Student: What surface does this minibinder cover on its target, a surface antigen domain-containing protein from Cupriavidus?

Target: MLAGIVLASFAAGAQAQGNFGFLSDTPLSHLSTEDLSRLEAEVYRVRDEERDAKVTHWKSQTSMPIVEANVTPRTLRRKGTPCRRITVEMRGRGPVLILEPLYCRNAQNAWELQKIDF

Starting binder: MKRRKKMEEVEFSVTFKTKGKVYEGEATLEKDEDGNPEGVTIVFPELPPEDLEEFAEAMFDIFQKLYPNIESVRVERPDGSSVTIRKQ

Folding the sequences together gives this model.
């Protein structure tokens, strides 16, 4: 005969939020300046070094709350020019934020010239 | 010091996913003469008109964090209605 302990849990996060909660509180808004620079550097490294479709996992070091990101490169052509679209999927507090900057080869055959830092 | 040179437009996607909803926007960056983003226009096709100003304020904060020199963000609905948030 066992007397079991039943734990009832309620997630406080299931309470109704106003329409505006997700807009003011995103994973990006919680990145420290140092972590934003680290993520930017990882985006450039992935653009330059990683094979298409390889998912790189990234995690903040100095941000509260913690932010995690998946960074994935994909190569495509725009009007005959080689480009890489970098999908940056950020998770943490608030909505999942996805940014997809596009970097194209310039006349010097170097990636970028698009000033989309991040 | 009259600057009339058109800045280069650059496209990318911005997507938010929350509670089973997806908010997907297309952004056009307007760069200054040094190549830094100075303005952004973002179209969100499923944005209700009553939420437009709050979305625009949130987008300004996001783009200001990405591009510290940003001067304005304009959020549009497909019908052309818009709100512009400017740096104070």
């Amino acid at each position: 005969m066992l007397a079991g302990i039943v734990l009832a849990s309620f997630a406080a996060g299931a309470q109704a939020q106003g329409n505006f909660g997700f807009l003011s509180d995103t994973p990006l808004s919680h990145l420290s300046t140092e972590d934003l620079s680290r993520l930017e550097a990882e985006v450039y490294r992935v653009r330059d070094e990683e094979r298409d479709a390889k998912v790189t996992h990234w995690k903040s070091q100095t941000s509260m709350p913690i932010v995690e990101a998946n960074v994935t490169p994909r190569t495509l052509r725009r009007k005959g020019t080689p480009c890489r679209r970098i999908t940056v999927e950020m998770r943490g507090r608030g909505p999942v934020l996805i940014l997809e900057p596009l970097y194209c080869r310039n006349a010097q055959n170097a990636w970028e010239l698009q000033k989309i830092d991040f | 010091m009259k600057r009339r040179k058109k800045m280069e437009e650059v496209e990318f996607s911005v997507t938010f996913k929350t509670k089973g909803k997806v908010y997907e926007g297309e952004a056009t960056l307007e760069k200054d003469e040094d190549g830094n983003p100075e303005g952004v226009t973002i179209v969100f096709p499923e944005l209700p008109p009553e939420d437009l100003e709050e979305f625009a304020e949130a987008m300004f904060d996001i783009f200001q964090k990405l591009y510290p020199n940003i001067e304005s963000v304009r959020v549009e609905r497909p019908d052309g209605s818009s709100v512009t948030i400017r740096k104070q």

Tutor: The binder's first strand pairs with the target strand around Val96 to Glu100, while its helix covers a hydrophobic patch including target Phe20, Leu23 and Leu28. Nothing here is measured; all structures and binding effects are computed.

Student: Step 1 mutates binder Gly35, a loop residue with no lasting target contact. Is predicted binding worse or better with G35F?

Tutor: Worse, so the start remains the reference, our best design so far. The variant has no reliable placement; perhaps the loop needs glycine's flexibility.

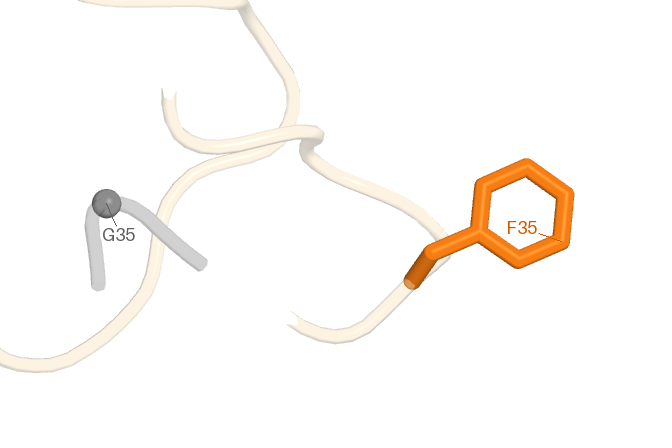
G35F, with no target residue nearby; close-ups show old side chains gray, new ones orange and target residues blue. Throughout, dashed lines are the polar contacts of just the one model drawn; some don't hold up in repeat predictions, and the text doesn't count them.

Student: In binder strand 1, Ser13 and Lys17 make backbone hydrogen bonds to target Glu100 and Val96 respectively, and the lysine touches target Ile98. What's the predicted outcome of S13H with K17F?

Tutor: A large reduction, with no dependable binding geometry. Either ring might disturb the strand pairing.

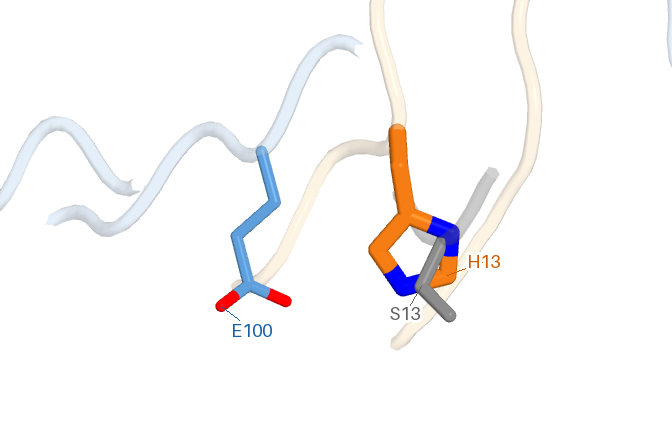
S13H beside target Glu100.

Student: Binder Leu29, in strand 2, has no steady target contact, while helix residue Ile62 rests on target Leu28. Do L29R and I62R favour modelled binding or disfavour it?

Tutor: They strongly disfavour it, leaving the complex uncertain. Burying charge, within the binder or against the target, is probably costly.

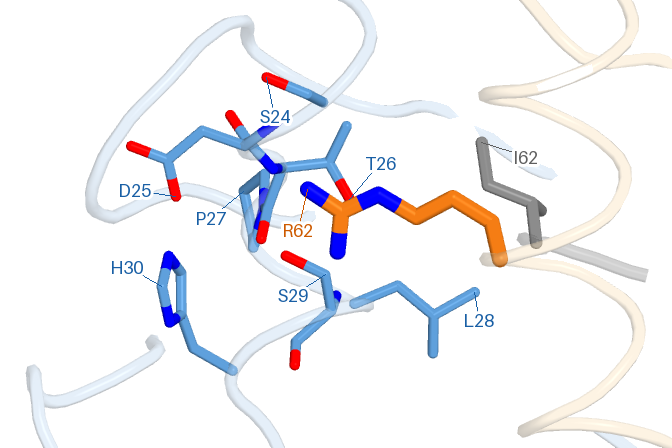
I62R near target Pro27, Leu28 and Ser29.

Student: Binder Lys5 sits in a loop without a steady partner, and helix residue Phe55 touches target Leu23. How does K5M with F55Y stack up against the reference?

Tutor: Ahead in predicted binding, so it becomes the reference. Binder Tyr55 touches target Phe20 as well as Leu23, and binder Phe16 and Phe44 reach target Phe22 and Phe20 respectively. The methionine finds no steady contact, so a tighter aromatic cluster seems the likelier reason, though neither mutation is isolated.

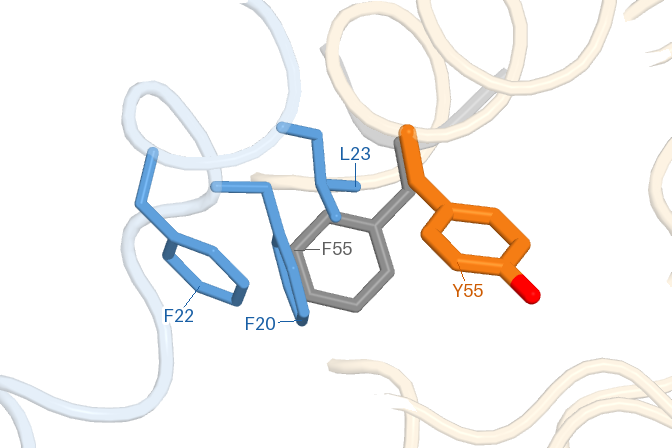
F55Y with target Phe20, Phe22 and Leu23.

Student: Binder strand residues Glu11 and Lys31 hydrogen-bond to the backbone of target Leu102 and Leu113 respectively. Does E11D with K31F weaken binding?

Tutor: Yes, a large loss is predicted, with no trustworthy pose. Aspartate suits strands poorly, and a phenylalanine side chain cannot donate a hydrogen bond; either could matter.

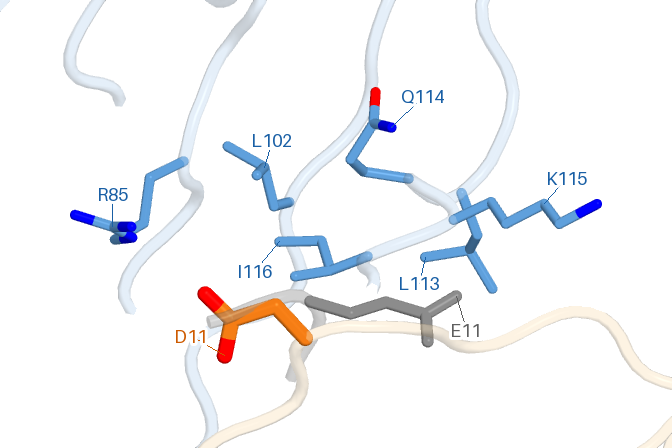
E11D near target Leu102 and Leu113.

Student: In binder strand 1, Val10 grazes target Ile116, and Phe12 lies against target Leu99 and Pro101. Is binding worse or better with V10T and F12M?

Tutor: Far better in the prediction, and both are carried forward. The threonine brushes target Leu113, the methionine keeps the ring's partners, and binder Glu54 gains a hydrogen bond to the backbone of target Asn19. Flexible methionine may fit more easily, or threonine may suit a partly exposed site.

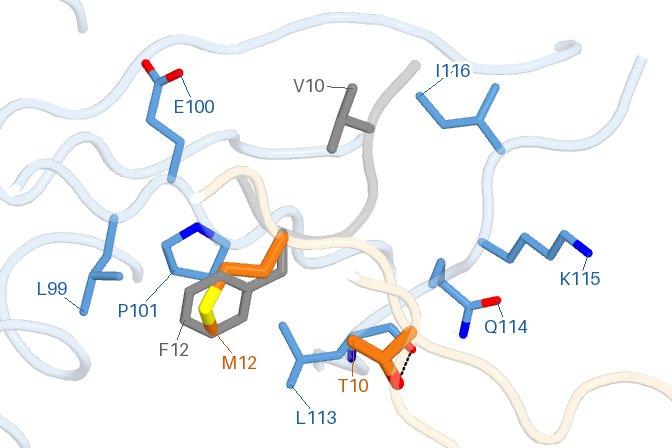
V10T and F12M near target Leu99, Pro101 and Leu113.

Student: Binder Tyr23, in strand 2, meets target Phe20 and Phe22. What's the outcome of Y23L?

Tutor: A large reduction in predicted binding, and the binder cannot be placed confidently. Leucine probably lacks the reach and flat face those rings need.

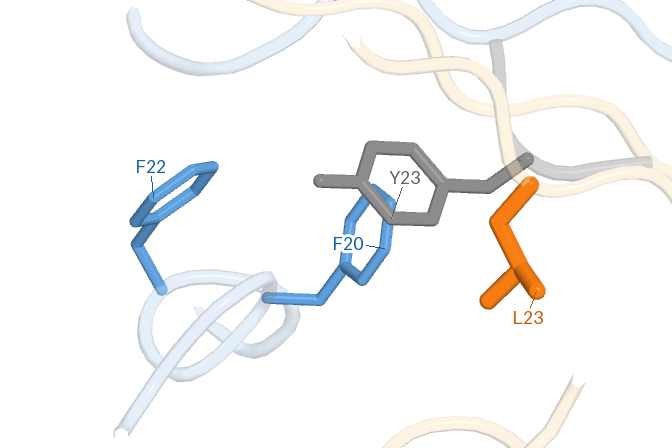
Y23L beside target Phe20 and Phe22.

Student: Binder Thr10 grazes target Leu113, and binder Tyr55 contacts target Phe20 and Leu23. Do the reversions T10V and Y55F favour binding or disfavour it?

Tutor: They are predicted to disfavour it. Both positions keep their partners, but the binder shifts: its Phe44 leaves target Phe20, and its Ser13 loses a hydrogen bond to target Glu100. At least one of the removed hydroxyls seems useful.

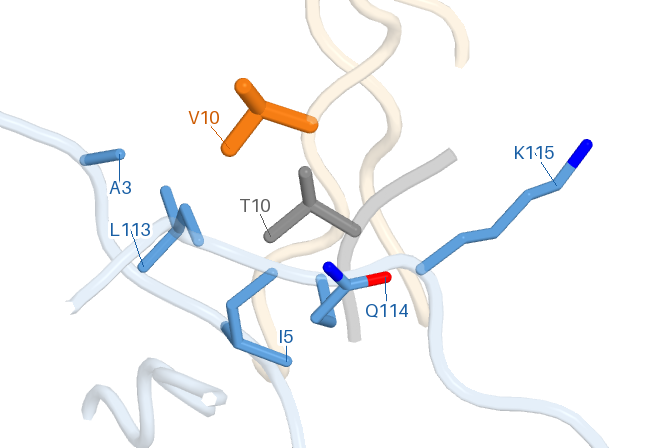
T10V near target Leu113 and Gln114.

Student: Leu66, on the binder helix, touches target Leu28 and Leu99. How does L66S compare with the reference?

Tutor: Far behind on computed binding, with no reliable pose. Small, polar serine presumably cannot bridge those leucines, which come from a target helix and strand.

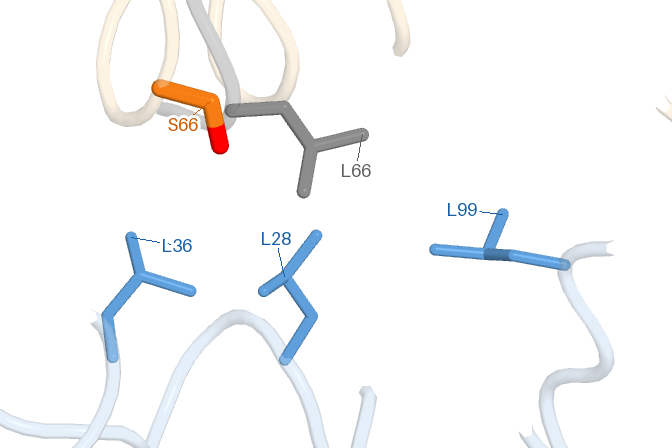
L66S among target Leu28, Leu36 and Leu99.

Student: Binder Phe16, in strand 1, nestles among target Phe22, Leu23, Thr26, Pro95 and Leu97; binder Ala58, in the helix, touches that same Leu23. Does F16L with A58V weaken binding?

Tutor: Yes, greatly, the prediction says. Valine keeps its partner, but leucine retains only target Pro95 and Leu97. The binder moves, and its Phe44 and Leu47 lose target Phe20. An underfilled pocket is plausible, as is crowding by valine.

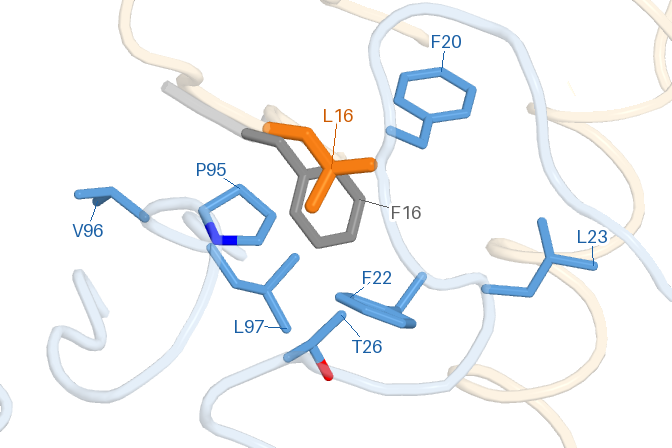
F16L among target Phe22, Leu23, Pro95 and Leu97.

Student: Binder Leu47 leans on target Phe20 from a loop. Is modelled binding worse or better with L47N?

Tutor: Far worse, without a convincing complex. A polar amide is probably poor cover for that ring.

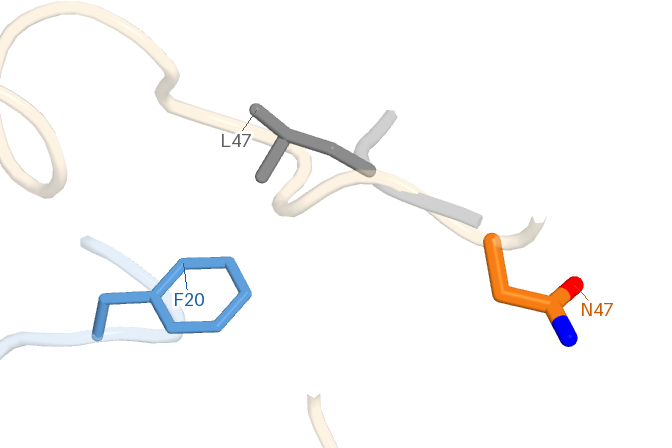
L47N beside target Phe20.

Student: Step 12 changes binder Lys19, a loop residue lacking steady target contact. What's the predicted outcome of K19D?

Tutor: An improvement, making this the reference. Aspartate has no steady partner either, so the contacts don't explain the gain.

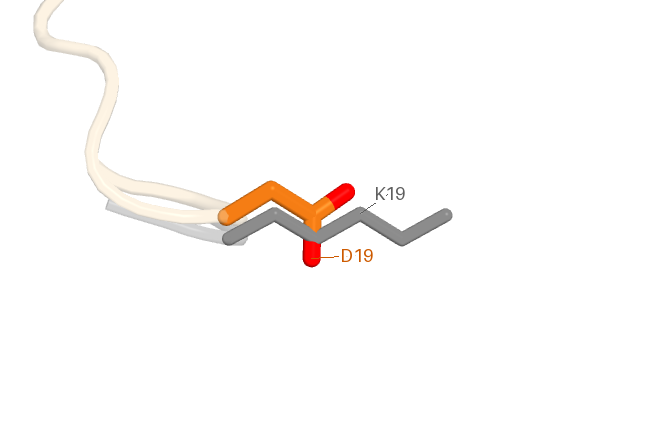
K19D, with no target residue close enough to draw.

Student: In binder strand 1, Met12 touches target Leu99 and Pro101, and Thr18 touches target Phe22 and Pro95. Do M12F and T18Y favour binding or disfavour it?

Tutor: They heavily disfavour it in the model, and no clear pose emerges. Earlier designs dock with phenylalanine there, so tyrosine crowding is a suspect, but both may contribute.

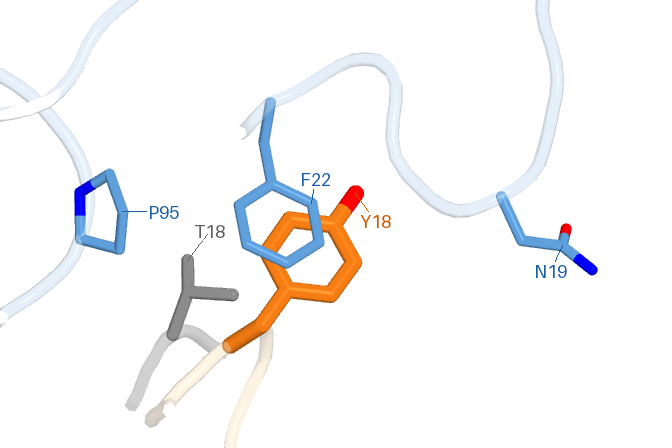
T18Y near target Asn19, Phe22 and Pro95.

Student: Binder Glu11 now forms a salt bridge with target Arg78 while pairing with target Leu102, and binder Tyr23 contacts target Phe20 and Phe22. How does E11L with Y23H stack up?

Tutor: Far behind the reference on predicted binding. Leucine makes only glancing contacts, histidine holds none, and the shifted binder's Met7 leaves target Arg47, Tyr103 and Cys104. Lost charge pairing and lost aromatic packing could each matter.

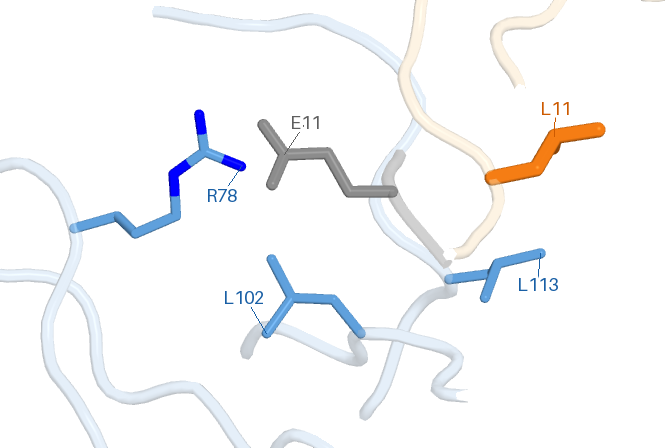
E11L with target Arg78, Leu102 and Leu113.

Student: Binder Arg4, in a loop, brushes target Trp111. Does R4S weaken binding when paired with E11D at that salt bridge?

Tutor: Yes, it is predicted to. Serine loses the contact; aspartate keeps the backbone bond to target Leu102 but not the salt bridge. The pose moves, again detaching binder Met7. Aspartate may be too short, despite its matching charge.

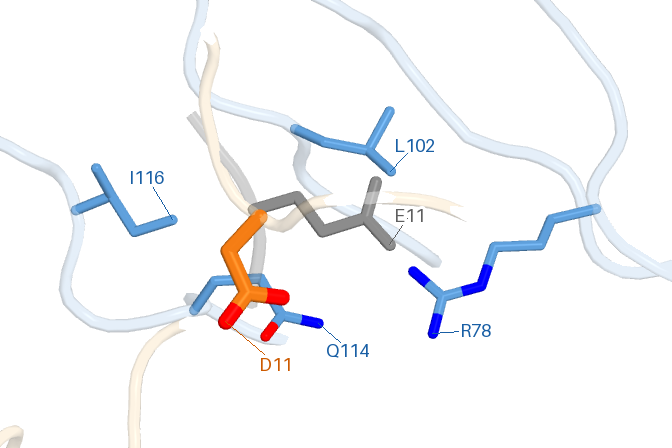
E11D with target Arg78 and Leu102.

Student: Binder Phe16 sits against target Phe22, Leu23, Pro95 and Leu97, while Glu54, on the binder helix, hydrogen-bonds to the target backbone from Asn19 to Gly21. Is binding worse or better with F16L and E54D?

Tutor: Far worse, as modelled, with a displaced pose. Leucine again loses target Phe22 and Leu23, and aspartate touches target Phe20 without those hydrogen bonds. Both sites seem to need reach, though neither mutation appears alone.

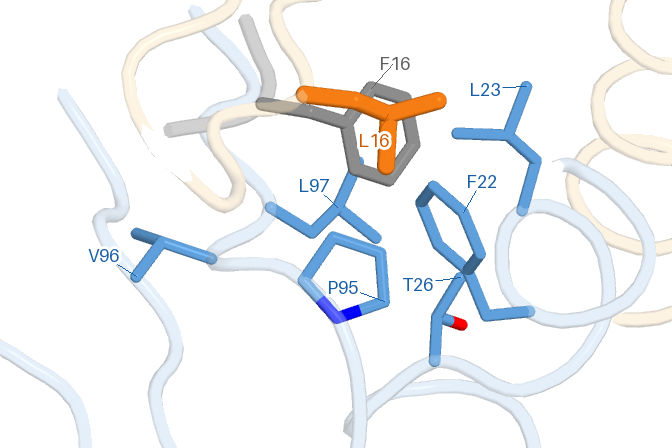
F16L near target Phe22, Leu23 and Leu97.

Student: Binder Ser13 has a backbone bond and another hydrogen bond to target Glu100; binder Glu30, in strand 2, has no steady partner. What's the outcome of S13G with E30F?

Tutor: A predicted improvement, and both are kept. Glycine retains the backbone bond, and phenylalanine makes no lasting target contact. Binder Thr10 now pairs with target Leu102, and binder Thr15 touches target Ile98. The strand may settle more closely, but I can't credit either mutation separately.

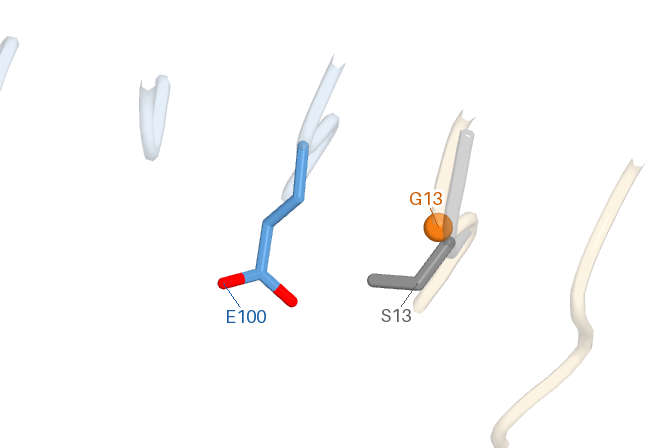
S13G beside target Glu100.

Student: Which design is best overall?

Tutor: That one, carrying K5M, V10T, F12M, S13G, K19D, E30F and F55Y. Its predicted binding is far better than the start's, with a confidently modelled interface.

Final binder: MKRRMKMEETEMGVTFKTDGKVYEGEATLFKDEDGNPEGVTIVFPELPPEDLEEYAEAMFDIFQKLYPNIESVRVERPDGSSVTIRKQ

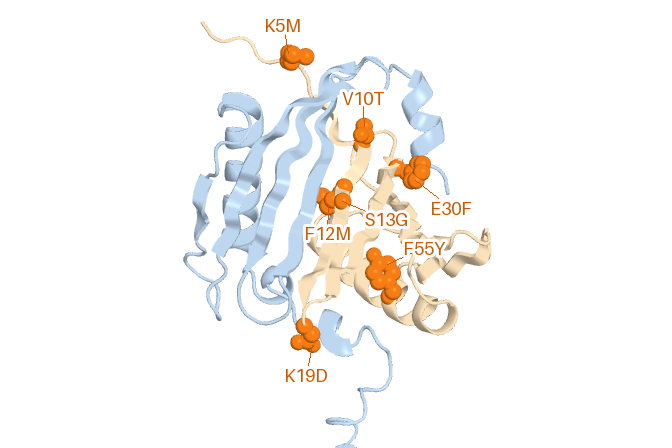
The final complex, target pale blue and binder pale orange, with side chains that differ from the start as orange spheres.

Student: So what does this target want from a binder?

Tutor: The predictions favour a strand paired along target Val96 to Cys104. On that binder strand, they favour Thr10 with Met12, a long acidic Glu11 reaching target Arg78, and an aromatic Phe16.

Around target Phe20, Phe22 and Leu23, they favour aromatic and hydrophobic cover from binder Tyr23, Phe44, Leu47 and Tyr55, with binder Glu54 reaching the nearby backbone. Binder Ile62 and Leu66 supply nonpolar packing against target Leu28.

They disfavour shrinking these anchors or putting polar or charged groups in the hydrophobic patches. That lesson is clearest for binder Tyr23, Leu47 and Leu66, where a single mutation sharply lowers predicted binding.